Engineer: A phenylalanine stands on a helix at this site, with leucines nearby and acidic residues around the edges. The target is a polymerase nucleotidyl transferase domain-containing protein from Clostridia, and the binder is a 93-residue minibinder.

Target sequence: MSPNQKAIDIARLYVETLRKKNLPIKSVILFGSQARGDYESDSDIDVLVVTEKLDAKIREVILNEAFEISLDKDVVLIPLIYDLEKFESPLFRSGPLYQSISREGIIILAYPHFRG

Starting binder: MSERILIPFTLKVEKANGEVETVRALLIAYEDEPSSVRFLQELPESVVEAVVEAARKVYEKYFGKPPKELRNGNPKRVSEKSGDVRVLSIDND

Folding the sequences together gives this model.
């Protein structure tokens, strides 16, 4: 099974939109069925968005941009939003989501110091 | 499978403590299958109930009939806080 190229292209567009808003985005990773290749035609597009810092305004912009892309592209784009502290936490790093992303995730925006 | 229609809406509610919650939600609408509503915030159960009911009203406005079934698409995003809420507005521009 191969990843969904449409989902990858949508995730790339999402990164571009977020960066134009000057948000402190550090990484964006496509995961779930779209990354594994076992998606269905109506499957959600799941992305992990990692930010340097996270407050209510940053969360609002990240969520609103996902809604706008969902409407424009007729998809359901679902961001999961972590700040850097949570992304680096041992609890997350030992959990099933991190393992899935490490095994099968597709990096849309790489965080240079965390690839090593 | 029936054709999917995505209908965004914004719900404003006043919670029992006087705080106003603004929820941007997405109705995932089907005419001949169960429909659902998505929201990305964690919300109290009473606010989630208001979001689902608002989605039903948005559906009926768009299709002229009630949905076959309308579910909360985010069961994980419900907190245990409770209390009556008052709907202030539903906006589905």
């Amino acid at each position: 099974m191969s990843p969904n190229q449409k989902a990858i292209d949508i995730a790339r567009l999402y990164v571009e939109t977020l960066r134009k808003k000057n948000l402190p985005i550090k990484s964006v990773i496509l995961f779930g069925s779209q990354a594994r290749g076992d998606y269905e035609s109506d499957s959600d597009i799941d992305v992990l968005v990692v930010t340097e810092k996270l407050d209510a305004k940053i969360r609002e912009v990240i969520l609103n941009e996902a809604f706008e892309i969902s409407l424009d592209k007729d998809v359901v784009l679902i961001p999961l939003i972590y700040d850097l502290e949570k992304f680096e936490s041992p609890l997350f790093r030992s959990g099933p989501l991190y393992q899935s992303i490490s095994r099968e995730g597709i990096i849309i925006l790489a965080y240079p110091h965390f690839r090593g | 499978m029936s054709e999917r229609i995505l209908i965004p809406f914004t719900l404003k509610v006043e919670k029992a403590n006087g705080e106003v919650e603004t929820v941007r939600a997405l109705l995932i609408a089907y005419e001949d299958e169960p429909s659902s509503v998505r929201f990305l915030q964690e919300l109290p159960e009473s606010v989630v109930e208001a979001v689902v009911e608002a989605a039903r009203k948005v559906y009926e406005k768009y299709f002229g009939k009630p949905p076959k079934e309308l579910r909360n698409g985010n069961p994980k995003r419900v907190s245990e806080k409770s209390g009556d809420v008052r709907v202030l507005s539903i906006d589905n521009d």

Analyst: That is the target's F67, on the same helix as L63 and L71 and near a strand carrying V76 and I78. All structures and binding effects here are computed, not measured.

Engineer: The first variant is L26Y, on the binder's second strand, where leucine rests against target F67. What happens?

Analyst: It is a poorer predicted binder, and no reliable pose emerges. Tyrosine's polar hydroxyl may suit this greasy patch badly.

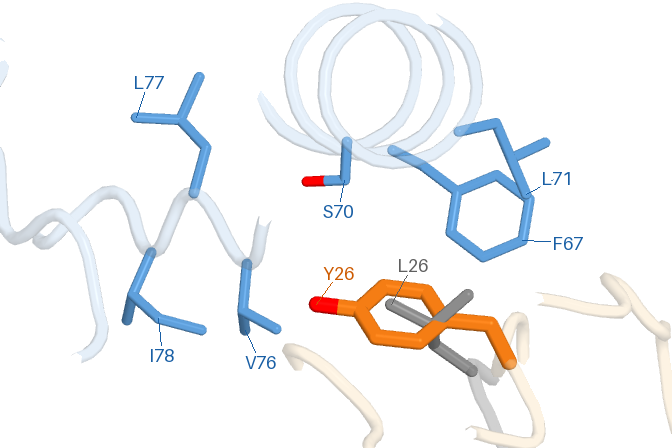
Binder swap L26Y near target F67, S70, L71 and V76, with the old side chain gray, the new one orange and target residues blue. Dashes in these pictures mark polar contacts in a single prediction; some don't hold up in repeat predictions, and the text doesn't count them.

Engineer: What about Y30H with R77N? These binder loop residues only graze target D42 and P79, respectively.

Analyst: The pair is predicted to be deleterious. Its placement is uncertain, and such faint original contacts don't explain the loss.

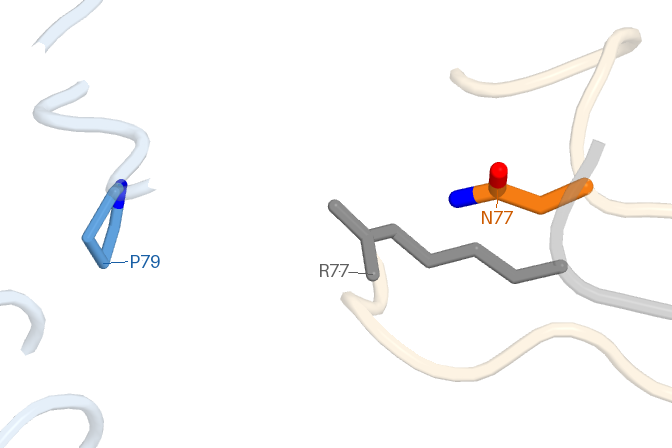
Binder swap R77N near target P79.

Engineer: Next is T10I, on the binder's first strand. The threonine has no lasting contact with the target.

Analyst: This is predicted to be beneficial and becomes the best design so far. I10 reaches target F67, probably because isoleucine offers the ring more nonpolar surface. Elsewhere, binder R24 moves its salt bridge from target E68 to E60 and meets N64. Binder L26 gains target V76, while binder L40 leaves target L63.

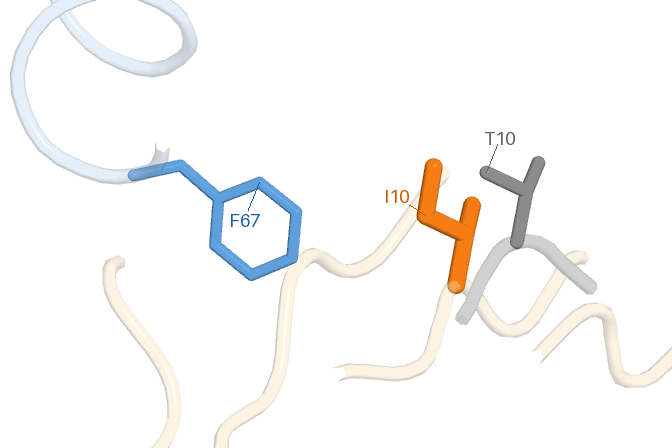
Binder swap T10I near target F67.

Engineer: On that background, how about L6F with R77Q? First-strand L6 lies against target D74, and R77 now touches target I78 and hydrogen-bonds to the backbone of P79.

Analyst: The variant is a much poorer predicted binder, with no dependable pose. The ring could crowd the target's loop, or glutamine could fall short of that backbone.

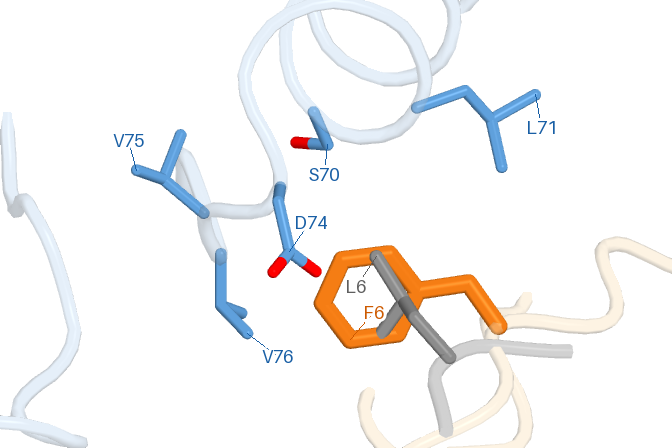
Binder swap L6F near target S70, L71, D74, V75 and V76.

Engineer: And R24L? Besides its salt bridge to target E60, this second-strand arginine hydrogen-bonds to N64 and lies along L63, N64 and F67.

Analyst: That is predicted to be strongly deleterious, and the binder finds no convincing placement. Arginine probably does double duty, with its carbon chain covering the helix and its charged tip meeting polar partners. Leucine has no such tip.

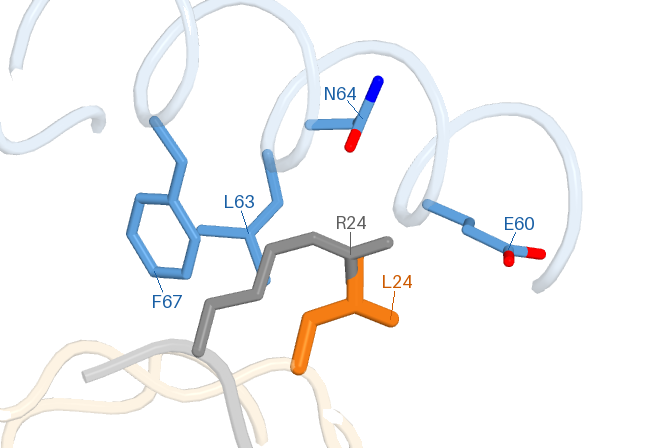
Binder swap R24L near target E60, L63, N64 and F67.

Engineer: Now R38K with V85I. R38, on the binder's third strand, touches target V76 and forms a salt bridge with D44. V85 sits in a loop without steady target contact.

Analyst: This is a better predicted binder, so both swaps join T10I in the best design so far. K38 keeps the same contacts, as suits another long, positive side chain, and I85 still makes none that last. The contacts don't explain the gain or assign it to either swap.

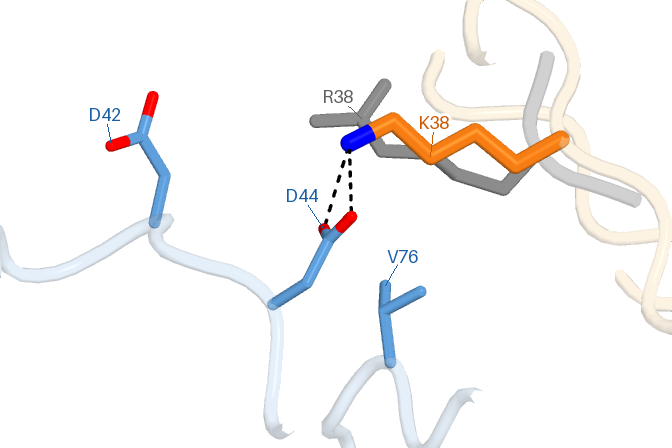
Binder swap R38K near target D42, D44 and V76.

Engineer: What of T22H with Q41L? Second-strand T22 brushes target E60, and Q41, in a loop, leans on target L63.

Analyst: Together they are predicted to be highly deleterious. L41 still meets L63, while H22 has no steady partner. Binder P8 and I10 lose target F67, and binder R24 returns from target E60 to E68. Binder I28 and L40 gain target V76 and L63, but that apparently fails to make up for the shift.

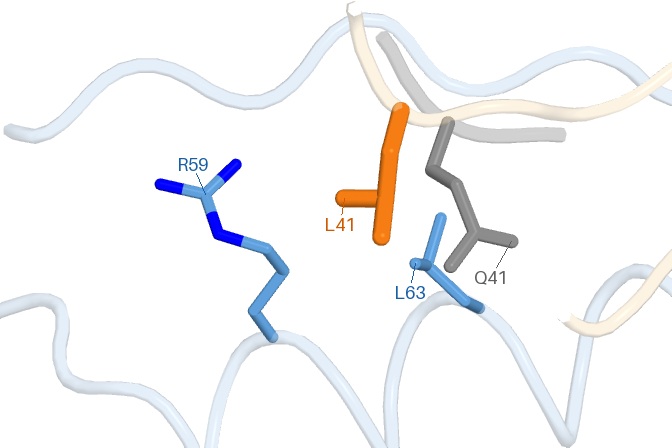
Binder swap Q41L near target R59 and L63.

Engineer: Consider L6I with I28V. L6 contacts target D74, and second-strand I28 just reaches target V76.

Analyst: The result is a poorer predicted binder. I6 touches target D74 and V75, and V28 stays marginal at V76. Binder Y30 gains a hydrogen bond to target D42, while binder K38 fits less closely against target D44. These mixed changes give no clear cause.

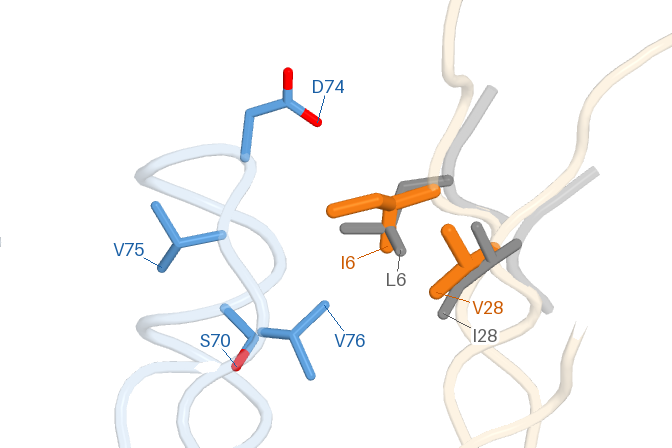
Binder swaps L6I and I28V near target S70, D74, V75 and V76.

Engineer: And L6A with R77Q? The old residues meet target D74 and the I78–P79 stretch, respectively.

Analyst: The predicted effect is strongly deleterious. A6 hardly reaches D74, and Q77 only skims I78. Binder R4 loses its hydrogen bond to the target's D74 backbone, and binder L26 and L40 lose target V76 and I78. Shorter side chains may loosen this edge, though neither swap is isolated.

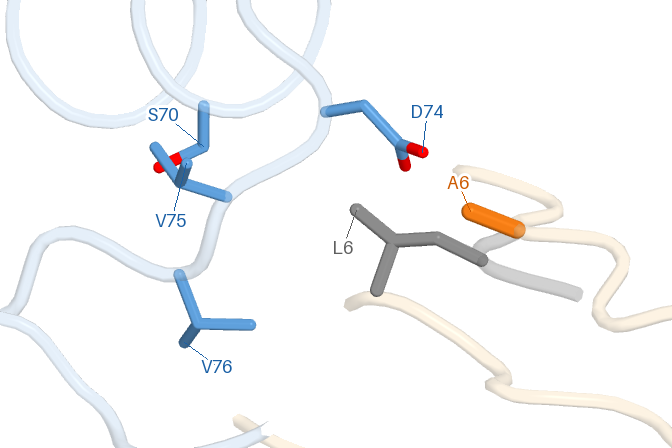
Binder swap L6A near target S70, D74, V75 and V76.

Engineer: R24L comes up again, now with K38 and I85 present. The arginine still spans target E60, L63, N64 and F67.

Analyst: Again it is a far poorer predicted binder without a trustworthy pose. The need for arginine's polar contacts seems to persist in this background.

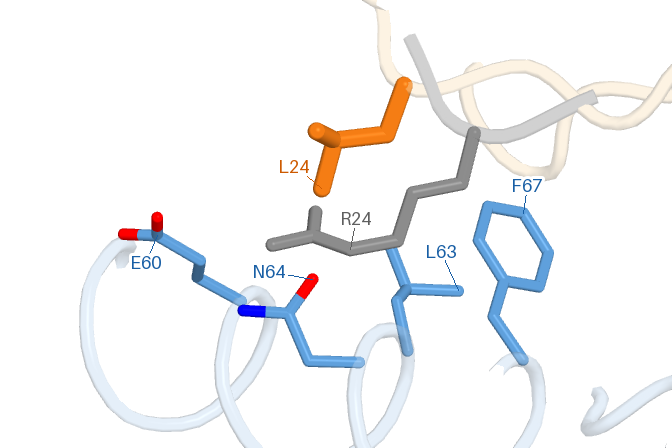
Binder swap R24L near target E60, L63, N64 and F67.

Engineer: Then R24H, putting a polar ring where arginine meets target E60 and N64?

Analyst: It is predicted to be severely deleterious, and the pose is unresolved. Histidine is shorter and mostly uncharged at neutral pH, so it probably cannot sustain the salt bridge.

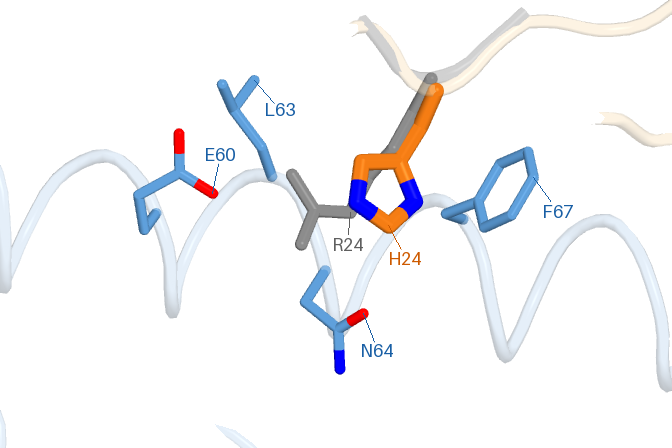
Binder swap R24H near target E60, L63, N64 and F67, with the variant laid onto the earlier design's pose.

Engineer: How about R24Q with L26M? R24 has those same helix contacts, and L26 sits against target F67 and V76.

Analyst: This is a much poorer predicted binder, with no secure placement. Glutamine can hydrogen-bond but has no charge to offer target E60. That could be enough to explain it, so methionine's own effect is unknown.

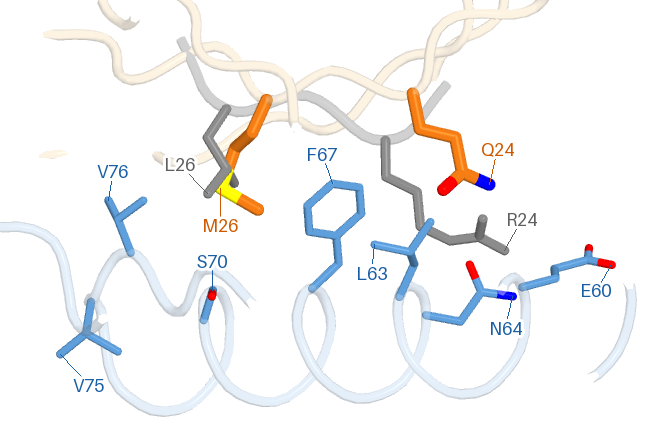
Binder swaps R24Q and L26M near target E60, L63, N64, F67 and V76.

Engineer: Next, P8T with R77K. First-strand P8 nestles against target F67 and L71, while R77 meets target I78 and the P79 backbone.

Analyst: The combination is predicted to be very deleterious and yields no reliable pose. Threonine brings a hydroxyl to a nonpolar patch, and lysine lacks arginine's broad hydrogen-bonding head. Either might matter.

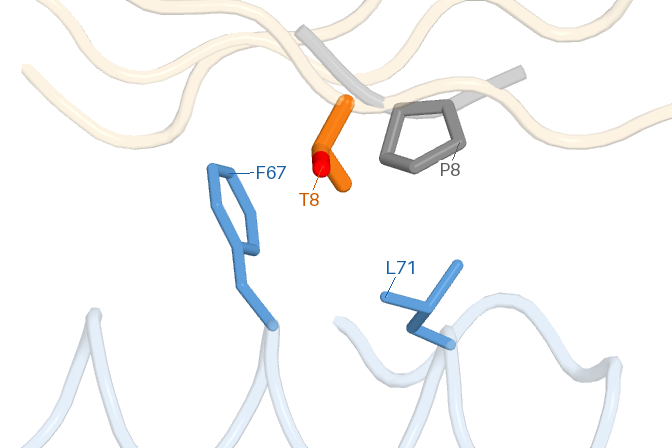
Binder swap P8T near target F67 and L71.

Engineer: What does R24Y do, in place of the arginine running from target E60 to F67?

Analyst: It gives a far poorer predicted binder. Y24 touches target E60, L63 and F67, but the salt bridge and the bond to N64 are gone. Binder L6 gains target V75 and V76, and binder I28 gains V76. However, binder I10, L40 and R77 lose target F67, A66 and the P79 backbone, respectively. Covering the helix seems insufficient without arginine's charged tip.

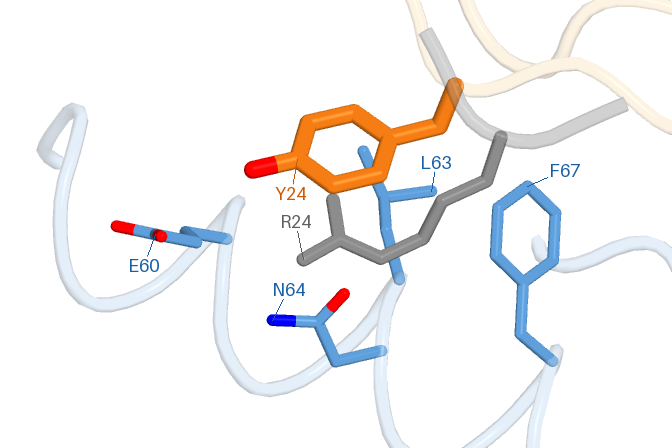
Binder swap R24Y near target E60, L63, N64 and F67.

Engineer: And P8R with T22A? The proline contacts target F67 and L71, and the threonine lightly touches target E60.

Analyst: They are predicted to be strongly deleterious, leaving the pose in doubt. A long, charged side chain may fit badly where compact proline sat, although T22A could contribute.

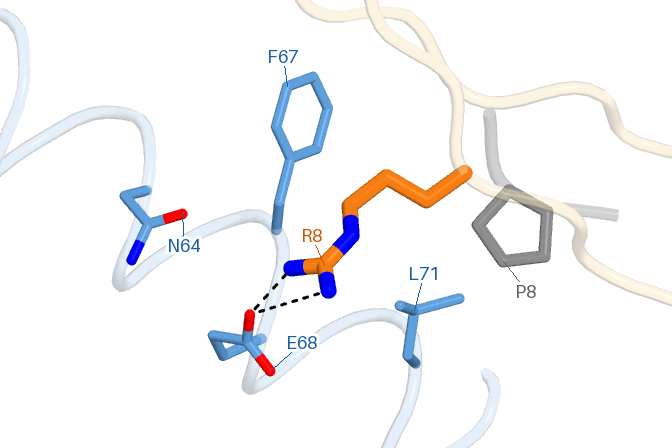
Binder swap P8R near target N64, F67, E68 and L71.

Engineer: Now K38T with L40E. K38 pairs with target D44 and touches V76, while loop residue L40 lies against target A66, F67 and I78.

Analyst: This variant is a much poorer predicted binder, with no credible pose. Threonine cannot form the salt bridge, and glutamate would put a charge among nonpolar groups. Both are plausible causes.

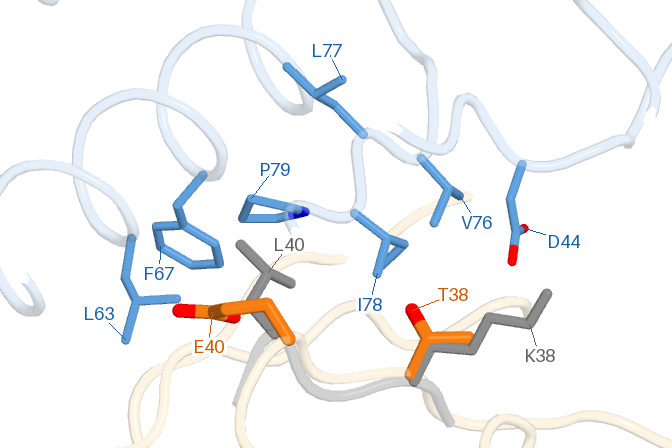
Binder swaps L40E and K38T near target D44, L63, F67, V76 and I78, with the variant laid onto the earlier design's pose.

Engineer: What about L11M with I28Q? First-strand L11 has no stable target contact, and I28 grazes target V76.

Analyst: The pair is predicted to be beneficial, and both enter the best design so far. M11 has no steady partner, and Q28 brushes target D42 and V76. Binder L6 gains target V76, and binder Y30 hydrogen-bonds to target D42. Glutamine may suit this acidic edge, but the credit cannot be divided.

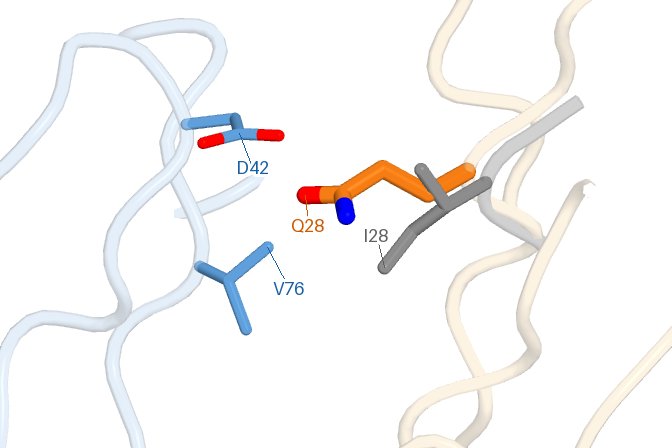
Binder swap I28Q near target D42 and V76.

Engineer: And L26F, where leucine contacts target F67 and V76?

Analyst: It is predicted to be neutral, so leucine stays. F26 keeps both contacts and adds target S70 and L71. Binder L6 gains target V75, and binder K38 hydrogen-bonds to the target's D42 backbone, all without a net advantage. A ring evidently fits, suggesting that tyrosine's hydroxyl was the earlier problem, although the background differs.

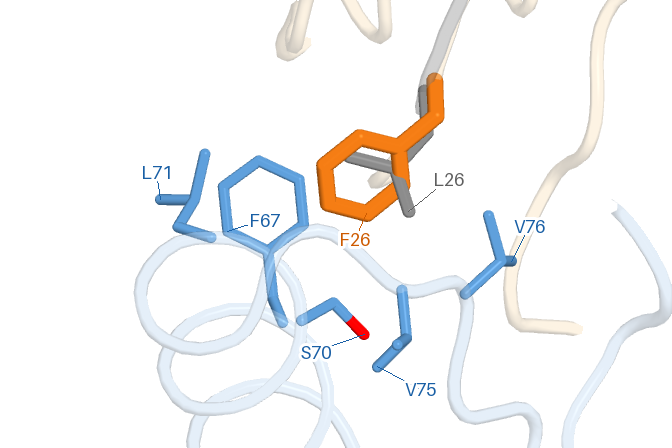
Binder swap L26F near target F67, S70, L71, V75 and V76.

Engineer: Which design comes out best overall?

Analyst: The one carrying T10I, L11M, I28Q, R38K and V85I. It is a far better predicted binder than the start, with a confidently modelled interface.

Final binder: MSERILIPFIMKVEKANGEVETVRALLQAYEDEPSSVKFLQELPESVVEAVVEAARKVYEKYFGKPPKELRNGNPKRVSEKSGDIRVLSIDND

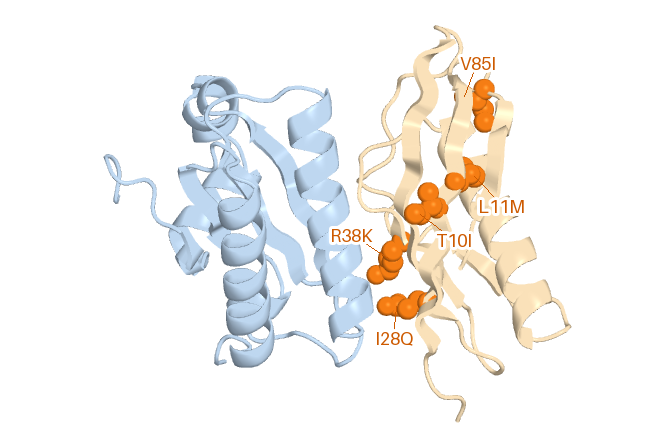
The whole final complex, with the target pale blue, the binder pale orange and side chains that differ from the start as orange spheres.

Engineer: So what does this target want from a binder?

Analyst: The predictions favor nonpolar side chains around target F67, supplied by binder P8, I10, L26 and L40, with L6 and L26 covering target V76. Position 26 accepts leucine or phenylalanine. They also favor arginine at binder position 24, reaching target E60 and N64, and a positive side chain at 38 for target D44.

Around the rim, binder R4 pairs with target D74 and binder E21 with target R59. Binder Y30 and R77 hydrogen-bond to target D42 and the P79 backbone, and binder Q41 rests on target L63.

Above all, the predictions argue against replacing R24 or bringing polar groups into the F67 patch. They also caution against changing L6 or R77, though that evidence, like that for P8, K38 and L40, comes from paired swaps.